# Interface edits in a nanobody designed against ribosomal protein uS8

The starting design was a 123-residue nanobody (VHH), modelled with its three CDRs and part of its framework against a loop-rich face of bacterial small ribosomal subunit protein uS8. All structures and binding outcomes were computed, not measured.

Target sequence: MTSDLIADMLTRLRNAARAGHESTEVRINNTCEKILNILKTEGFIEGFVVYKSESTRMAKVEMRYHLSQPAFSAIERVSKPGRRIYLPWKEIRPTRNNMGLSIFSTPKGVLSEKEAKFQHVGGEFLCRVY

Starting design: QVQLVESGGALVQPGGSLRLSCAASGFTVRDYRMRWYRQAPGKEREWVAGIFPGGNRTSYEDSVKGRFTISRDDARNTVYLQMNSLKPEDTAVYYCAAKELTRRPDSISKNYWGQGTQVTVSS

Modelled complex:
């Protein structure tokens, strides 16, 4: 049993992209859902639909591809339950020359690096996508 | 006008083979992400296989990997699904689908569907 639902979701997304799959199903919590919304808005996935399966909240995520390549080349868990990573807003830097995305859990919600910096809030560095 | 017409569905015995065809008009199959889906009675439509535009990269749902092969004939503007080692669980209506890809992150990719062809695997 895993205690890091975000890591599990990111691993399934990574595997689906590598395999060229049309969609993948992931177990989610509220934070996962907010991460998926940011990925959708930033164009790394086509979208997702939330549903329940056997009392577990799930999302069916539609993968996005540009020609024959996934919309993201990497998706990485950064802060982990055994080693949390926090950054103040002034230390947040652009991901891959603004070609990628970093996602933070902040007092103002789950935000992208650009939004966290705009709102002058720091937080837990959840994951990175590029 | 985009049109996709599937053919080749039939009744076959377990272990048999079939080749499905999807003839396309109104666009060039090489330029679109072409896919096969299937829908068994009482089940949701599920993705089976896909071929990426411009190249040879293919992808398969795990349960058909090694048994099914998607291919493209640019000269005939046609996509095929070769199905080998068929099982009763493969019984479904098979649909050809095309996805018009967009480069803009704020745009929704359009999907086009055929009417389907029935494949029945039964003794």
């Amino acid at each position: 049993m895993t205690s890091d639902l975000i890591a599990d979701m990111l691993t399934r997304l990574r595997n689906a992209a590598r395999a060229g799959h049309e969609s993948t199903e992931v177990r989610i919590n509220n934070t996962c859902e907010k991460i998926l919304n940011i990925l959708k808005t930033e164009g790394f996935i086509e979208g997702f639909v939330v549903y329940k399966s056997e009392s577990t909240r799930m999302a069916k995520v539609e993968m996005r591809y540009h020609l024959s390549q996934p919309a993201f080349s990497a998706i990485e868990r950064v802060s982990k339950p055994g080693r949390r990573i926090y950054l103040p807003w002034k230390e947040i830097r652009p991901t891959r020359n603004n070609m990628g995305l970093s996602i933070f859990s902040t007092p103002k919600g789950v935000l992208s690096e650009k939004e966290a910096k705009f709102q002058h809030v720091g937080g837990e560095f959840l994951c990175r996508v590029y | 006008q985009v049109q996709l017409v599937e053919s080749g569905g039939a009744l076959v015995q377990p272990g048999g083979s079939l080749r499905l065809s999807c003839a396309a008009s109104g666009f060039t199959v090489r330029d679109y992400r072409m896919r096969w889906y299937r829908q068994a009675p009482g089940k949701e439509r599920e993705w089976v296989a896909g071929i990426f535009p411009g190249g040879n990269r293919t992808s398969y749902e795990d349960s058909v990997k090694g048994r099914f092969t998607i291919s493209r004939d640019d000269a005939r503007n046609t996509v095929y699904l070769q199905m080998n080692s068929l099982k009763p669980e493969d019984t479904a209506v098979y649909y050809c689908a095309a996805k018009e890809l967009t480069r803009r992150p704020d745009s929704i990719s359009k999907n086009y569907w055929g009417q389907g062809t029935q494949v029945t695997v039964s003794s």

Residues were numbered sequentially along each chain, not by an antibody scheme. Target Glu22 formed salt bridges with binder Arg33, Arg35 and Lys99 and lay against binder Tyr37 and Trp47. CDR2 covered the target loops around Gly20 and Ser68, while the CDR3 backbone hydrogen-bonded to target Arg64. Each variant was made from the best nanobody so far, termed the parent sequence, and compared with it.

## T102L

Thr102 in CDR3 only grazed target Arg64 and His66. In the T102L variant, the predicted interaction with the target was weakened. No reliable pose emerged, and the sparse contacts of threonine did not explain the loss.

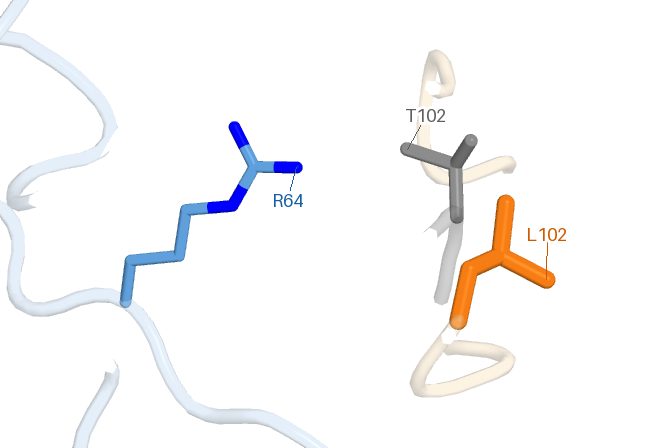
T102L near target Arg64, with the old side chain in gray, the new one in orange and the target in blue. The close-ups each come from a single predicted structure, whose polar contacts are dashed; the description keeps to bonds found in a majority of the models.

## L101E

Leu101 in CDR3 rested against target Leu67. Predicted affinity after L101E was greatly improved, and this variant became the parent sequence. Glu101 lay against target His66 and hydrogen-bonded to the backbone of target Leu67, although binder Arg33 lost its bond to the target Gly20 backbone. This target loop probably suited a side chain able to accept a hydrogen bond.

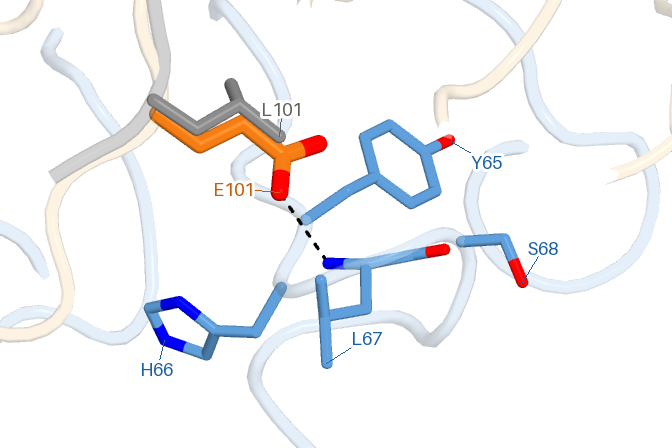
L101E beside target Tyr65, His66, Leu67 and Ser68.

## F52Y, E101D and R104K

Three conservative edits were combined. Binder Phe52 had contacted target Gly20, Tyr65 and Ser68, Glu101 had engaged target His66 and Leu67, and the Arg104 backbone had bonded to target Arg64. Given F52Y, E101D and R104K, modelled binding dropped sharply. The complex could not be placed reliably, and this variant alone did not identify the edit responsible.

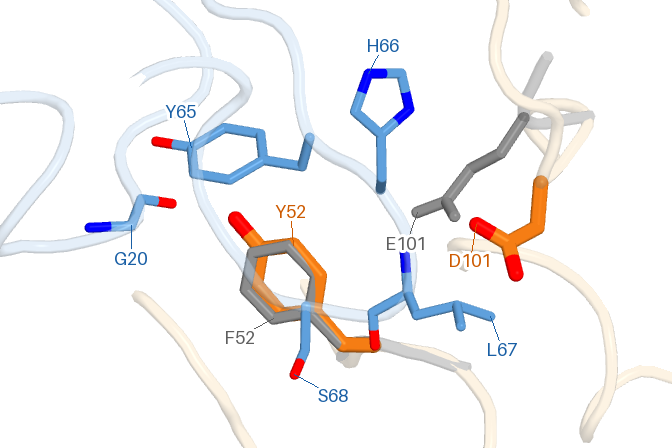
E101D and F52Y laid onto the parent pose, near target Gly20 and Tyr65 to Ser68.

## F52Y

F52Y alone added a hydroxyl to the CDR2 ring lying against target Gly20, Tyr65 and Ser68. When it was applied, contact with the target was predicted to weaken greatly. The pose was uncertain, but the site may have lacked room or a bonding partner for the hydroxyl. This edit could by itself have accounted for the preceding loss.

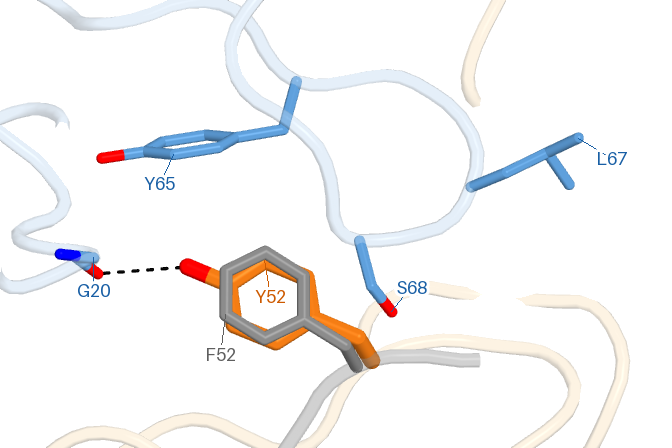
F52Y among target Gly20, Tyr65, Leu67 and Ser68.

## F52A

F52A removed the same ring from its place against target Gly20, Tyr65 and Ser68. As a result, computed affinity decreased steeply, with no dependable pose. A methyl group was probably too small to span the two target loops.

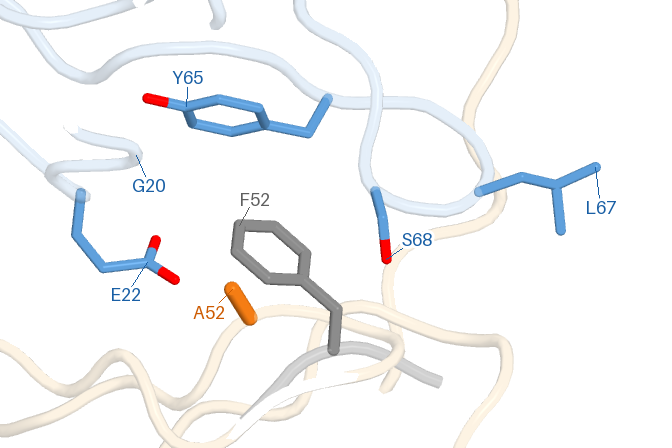
F52A near target Gly20, Glu22, Tyr65, Leu67 and Ser68.

## R33M, S59Q and T102D

Binder Arg33 paired with target Glu22 and leaned on target Tyr65. Ser59 in CDR2 hydrogen-bonded to the target Gly20 backbone, and binder Thr102 brushed target Arg64. In the variant carrying R33M, S59Q and T102D, the predicted interaction was much weakened. No pose was trustworthy, and the effects of the three edits could not be separated.

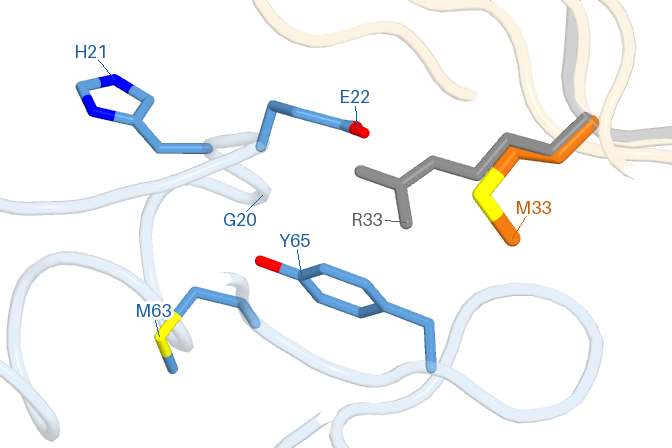
R33M laid onto the parent pose, near target Gly20, Glu22 and Tyr65.

## R104I

Arg104 in CDR3 bonded to target Arg64 through its backbone. Predicted affinity after R104I was improved, and the edit was carried forward. Ile104 made only marginal contact with target Arg64, but binder Asp106 now rested on target Thr41. Removing a positive charge near the target arginine may have helped, as may a small shift of the loop.

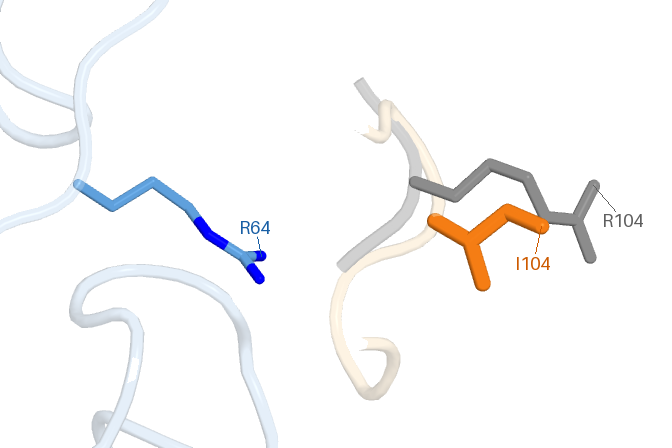
R104I beside target Arg64.

## F52E

F52E put a carboxylate where the binder's phenyl ring had met target Gly20, Tyr65 and Ser68. Given this edit, modelled binding dropped far below that of the parent sequence. No reliable pose was obtained, plausibly because ring packing was lost and a charge was costly to bury there.

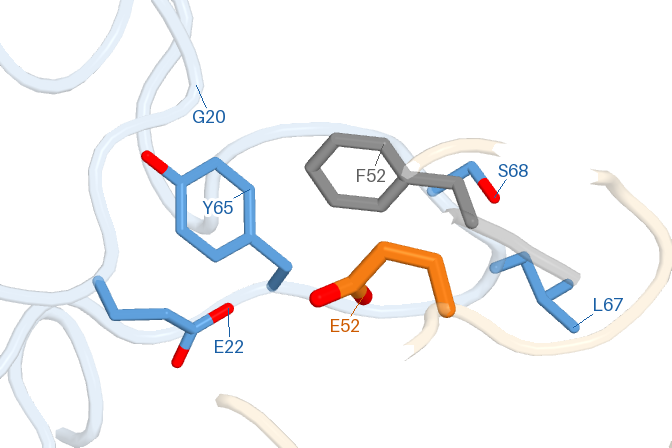
F52E near target Gly20, Glu22, Tyr65, Leu67 and Ser68.

## S107V

Ser107 in CDR3 used its backbone to hydrogen-bond to target Arg64. When S107V was applied, binding was predicted to persist about unchanged, and the parent sequence was retained. Val107 kept the bond, which apparently depended little on the side chain. Another backbone bond to target Arg64 moved from binder Pro105 to Ile104.

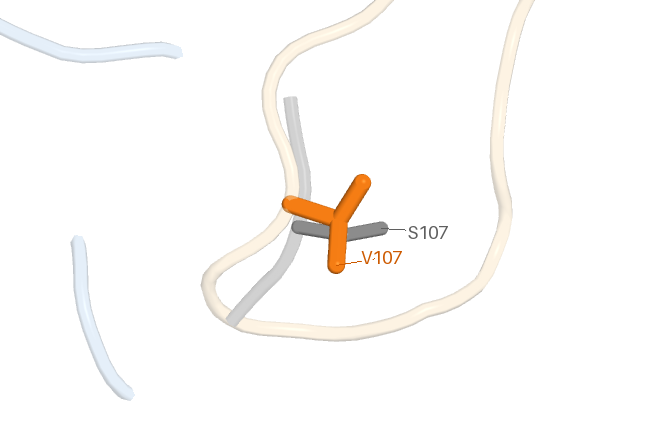
S107V, with no target residue close enough to be drawn.

## R33E

R33E reversed the charge of the CDR1 residue that formed a salt bridge with target Glu22 and touched target Tyr65. As a result, predicted affinity decreased greatly. The model gave no dependable pose, and repulsion from target Glu22 was a likely cause.

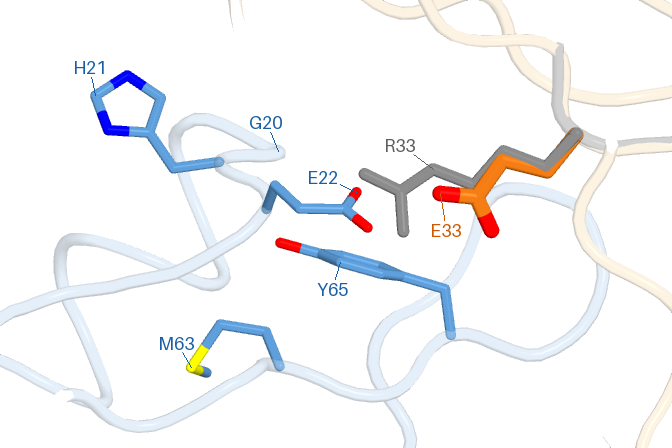
R33E laid onto the parent pose, near target Gly20, Glu22 and Tyr65.

## P105E

Pro105 in CDR3 sat against target Glu42, and its backbone bonded to target Gly43 and Arg64. In the P105E variant, the modelled interaction was severely weakened. Glu105 merely skimmed target Arg64. Binder Glu101 gained a bond to the target Ser68 backbone, but binder Pro53 and Asp106 lost their packing and Lys99 its salt bridge to target Glu22. A looser loop and an added charge near target Glu42 may both have contributed.

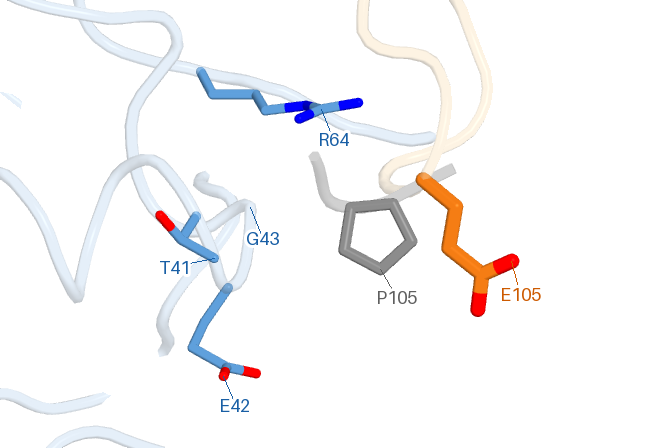
P105E beside target Thr41, Glu42, Gly43 and Arg64.

## S59Q, E101L and R103Q

Binder Ser59 and Glu101 bonded to the target backbone at Gly20 and Leu67, respectively, while binder Glu101 and Arg103 both lay against target His66. Computed affinity after S59Q, E101L and R103Q was much reduced, and the pose was unresolved. Reversing the favorable L101E edit probably contributed, although no edit was isolated here.

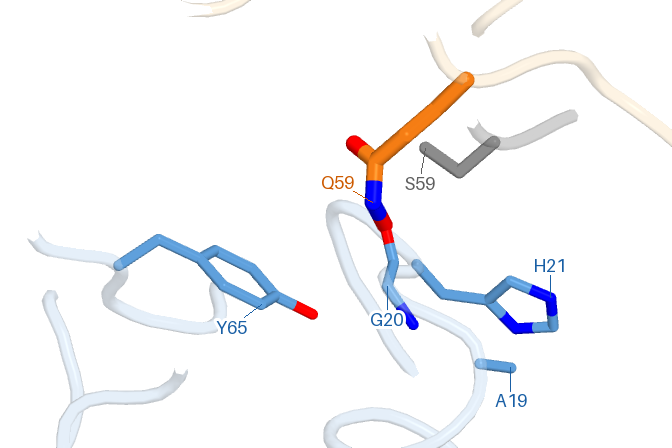
S59Q near target Ala19, Gly20, His21 and Tyr65.

## R35K, I104W and P105A

Binder Arg35 paired with target Glu22, Ile104 grazed target Arg64, and Pro105 engaged target Glu42, Gly43 and Arg64. Given R35K, I104W and P105A, predicted binding dropped. Lys35 kept the salt bridge and the Trp104 backbone bonded to target Arg64, but Ala105 scarcely reached the target. Binder Tyr37, Pro53 and Asp106 also lost packing. Removal of the proline was a plausible but unproven cause.

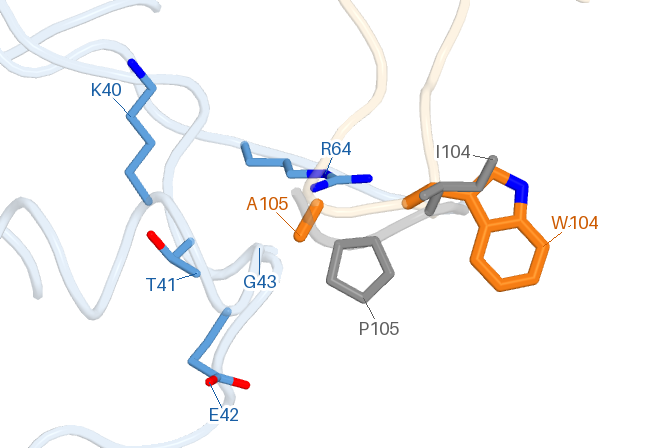
P105A and I104W near target Lys40 to Gly43 and Arg64.

## R33I, S107V and I108P

Binder Arg33 engaged target Glu22 and Tyr65, the Ser107 backbone bonded to target Arg64, and binder Ile108 lightly touched target Glu46 and Arg64. When R33I, S107V and I108P were applied, binding was predicted to strengthen, and all three entered the parent sequence.

Ile33 still lay against target Tyr65, Val107 kept the backbone bond, and Pro108 grazed target Glu46. The backbones of binder Thr102 and Ile104 gained bonds to target Arg64. Target Glu22 lost its salt bridges, with binder Arg35 now packing against it instead. Nonpolar packing at position 33 or a stiffer CDR3 may have outweighed that loss, but neither was tested alone.

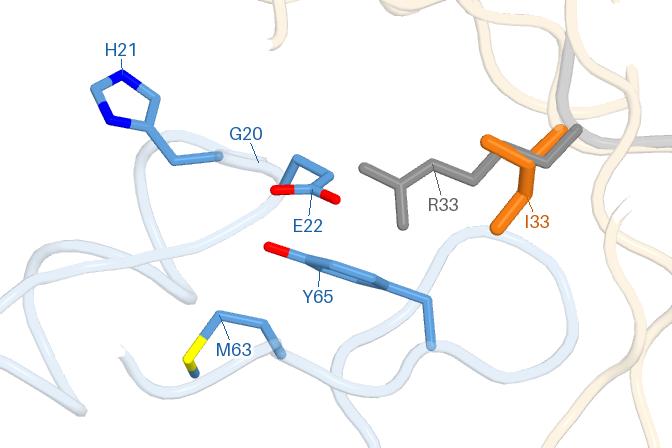
R33I near target Gly20, Glu22 and Tyr65.

## E101D

E101D shortened the binder side chain that touched target His66 and bonded to the target Leu67 backbone. As a result, computed affinity decreased. Yet Asp101 bonded to the target backbone at His66, Leu67 and Ser68, and binder Arg103 gained bonds to the backbone of target Glu42 and Gly43. These richer contacts did not explain the outcome.

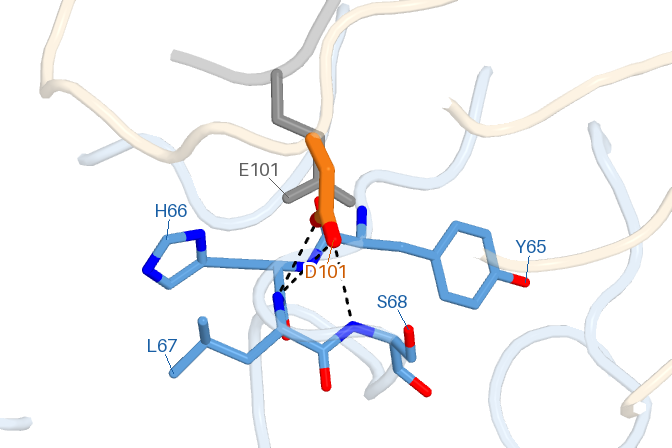
E101D beside target Tyr65, His66, Leu67 and Ser68.

## P105N

In the parent sequence, Pro105 rested on target Glu42 and made a backbone bond to target Arg64. In the P105N variant, the predicted interaction was weakened. Asn105 only brushed those residues, suggesting that the proline ring had held this turn against the target.

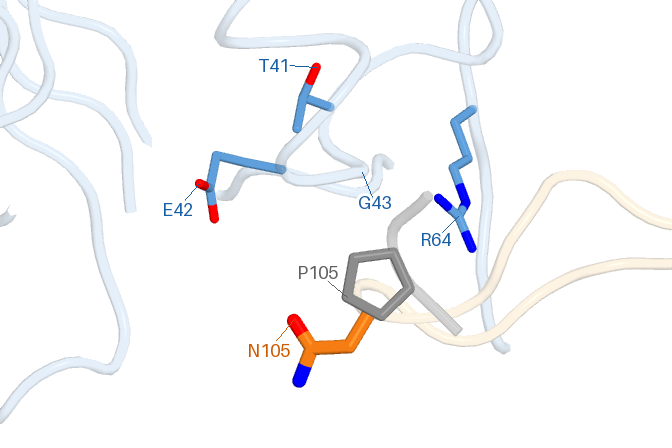
P105N beside target Thr41, Glu42, Gly43 and Arg64.

## I33Y

Ile33 in CDR1 lay against target Tyr65. Modelled affinity after I33Y was greatly reduced. Tyr33 lost that contact and hardly met target Gly20 and Glu22, although binder Arg35 and Lys99 regained their salt bridges to the latter. The large ring probably fitted poorly beside target Tyr65, and the restored charge pairs did not compensate.

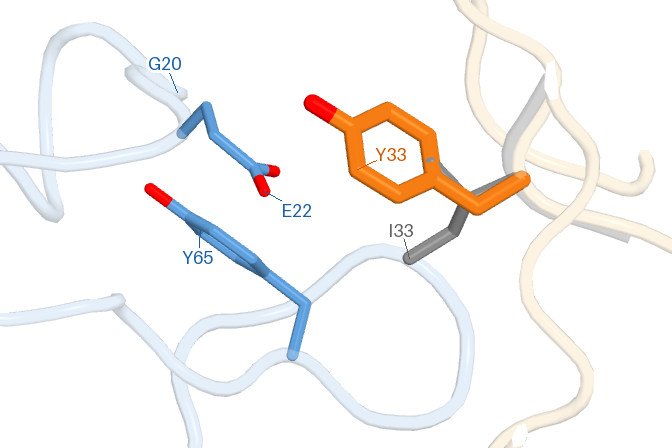
I33Y near target Gly20, Glu22 and Tyr65.

## P105W

P105W placed an indole where the binder's proline had met target Glu42 and Arg64. Given this edit, predicted binding dropped. Trp105 settled against target Gly43 and kept neither original contact, so bulk seemed a poor substitute for the shape of proline.

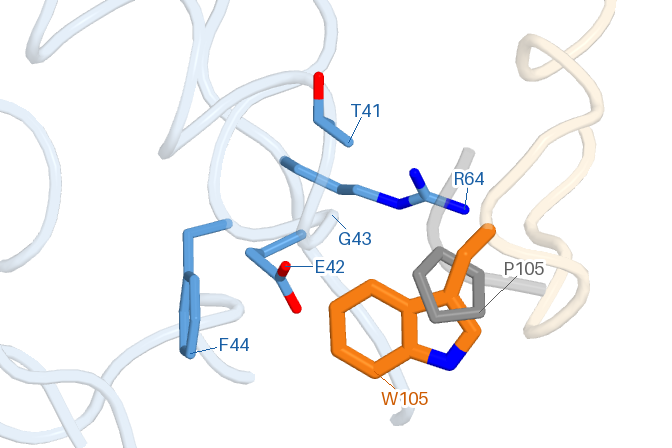
P105W near target Thr41 to Phe44 and Arg64.

## The final design and what the predictions favored

The best design carried R33I, L101E, R104I, S107V and I108P, and was predicted to bind far better than the starting design, with a confidently modelled interface.

Final design: QVQLVESGGALVQPGGSLRLSCAASGFTVRDYIMRWYRQAPGKEREWVAGIFPGGNRTSYEDSVKGRFTISRDDARNTVYLQMNSLKPEDTAVYYCAAKEETRIPDVPSKNYWGQGTQVTVSS

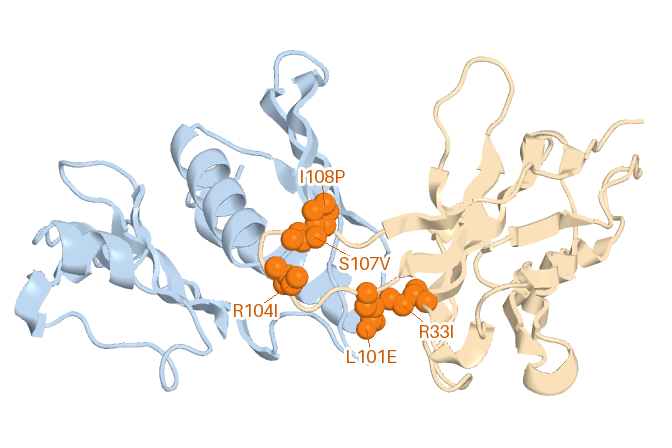
The final complex, with the target in pale blue, the binder in pale orange and side chains that differ from the start as orange spheres.

The predictions favored phenylalanine at binder position 52, against target Gly20, Tyr65 and Ser68, over tyrosine, alanine or glutamate. At position 101, beside target His66 and Leu67, they favored glutamate over both leucine and the shorter aspartate. At position 105, proline outperformed every replacement tried, within a CDR3 that presented its backbone to target Arg64. Isoleucine was preferred to arginine at neighboring position 104.

Binder position 33 appeared to need a side chain that fitted against target Tyr65, as isoleucine did in the best combination, whereas glutamate and tyrosine were strongly disfavored. Binder Tyr37 and Trp47 remained against target Glu22, and binder Arg57 and Ser59 remained bonded to the target backbone, although none was edited alone. Overall, the predictions favored close fit and backbone hydrogen bonding, and did not reliably reward additional salt bridges or polar contacts.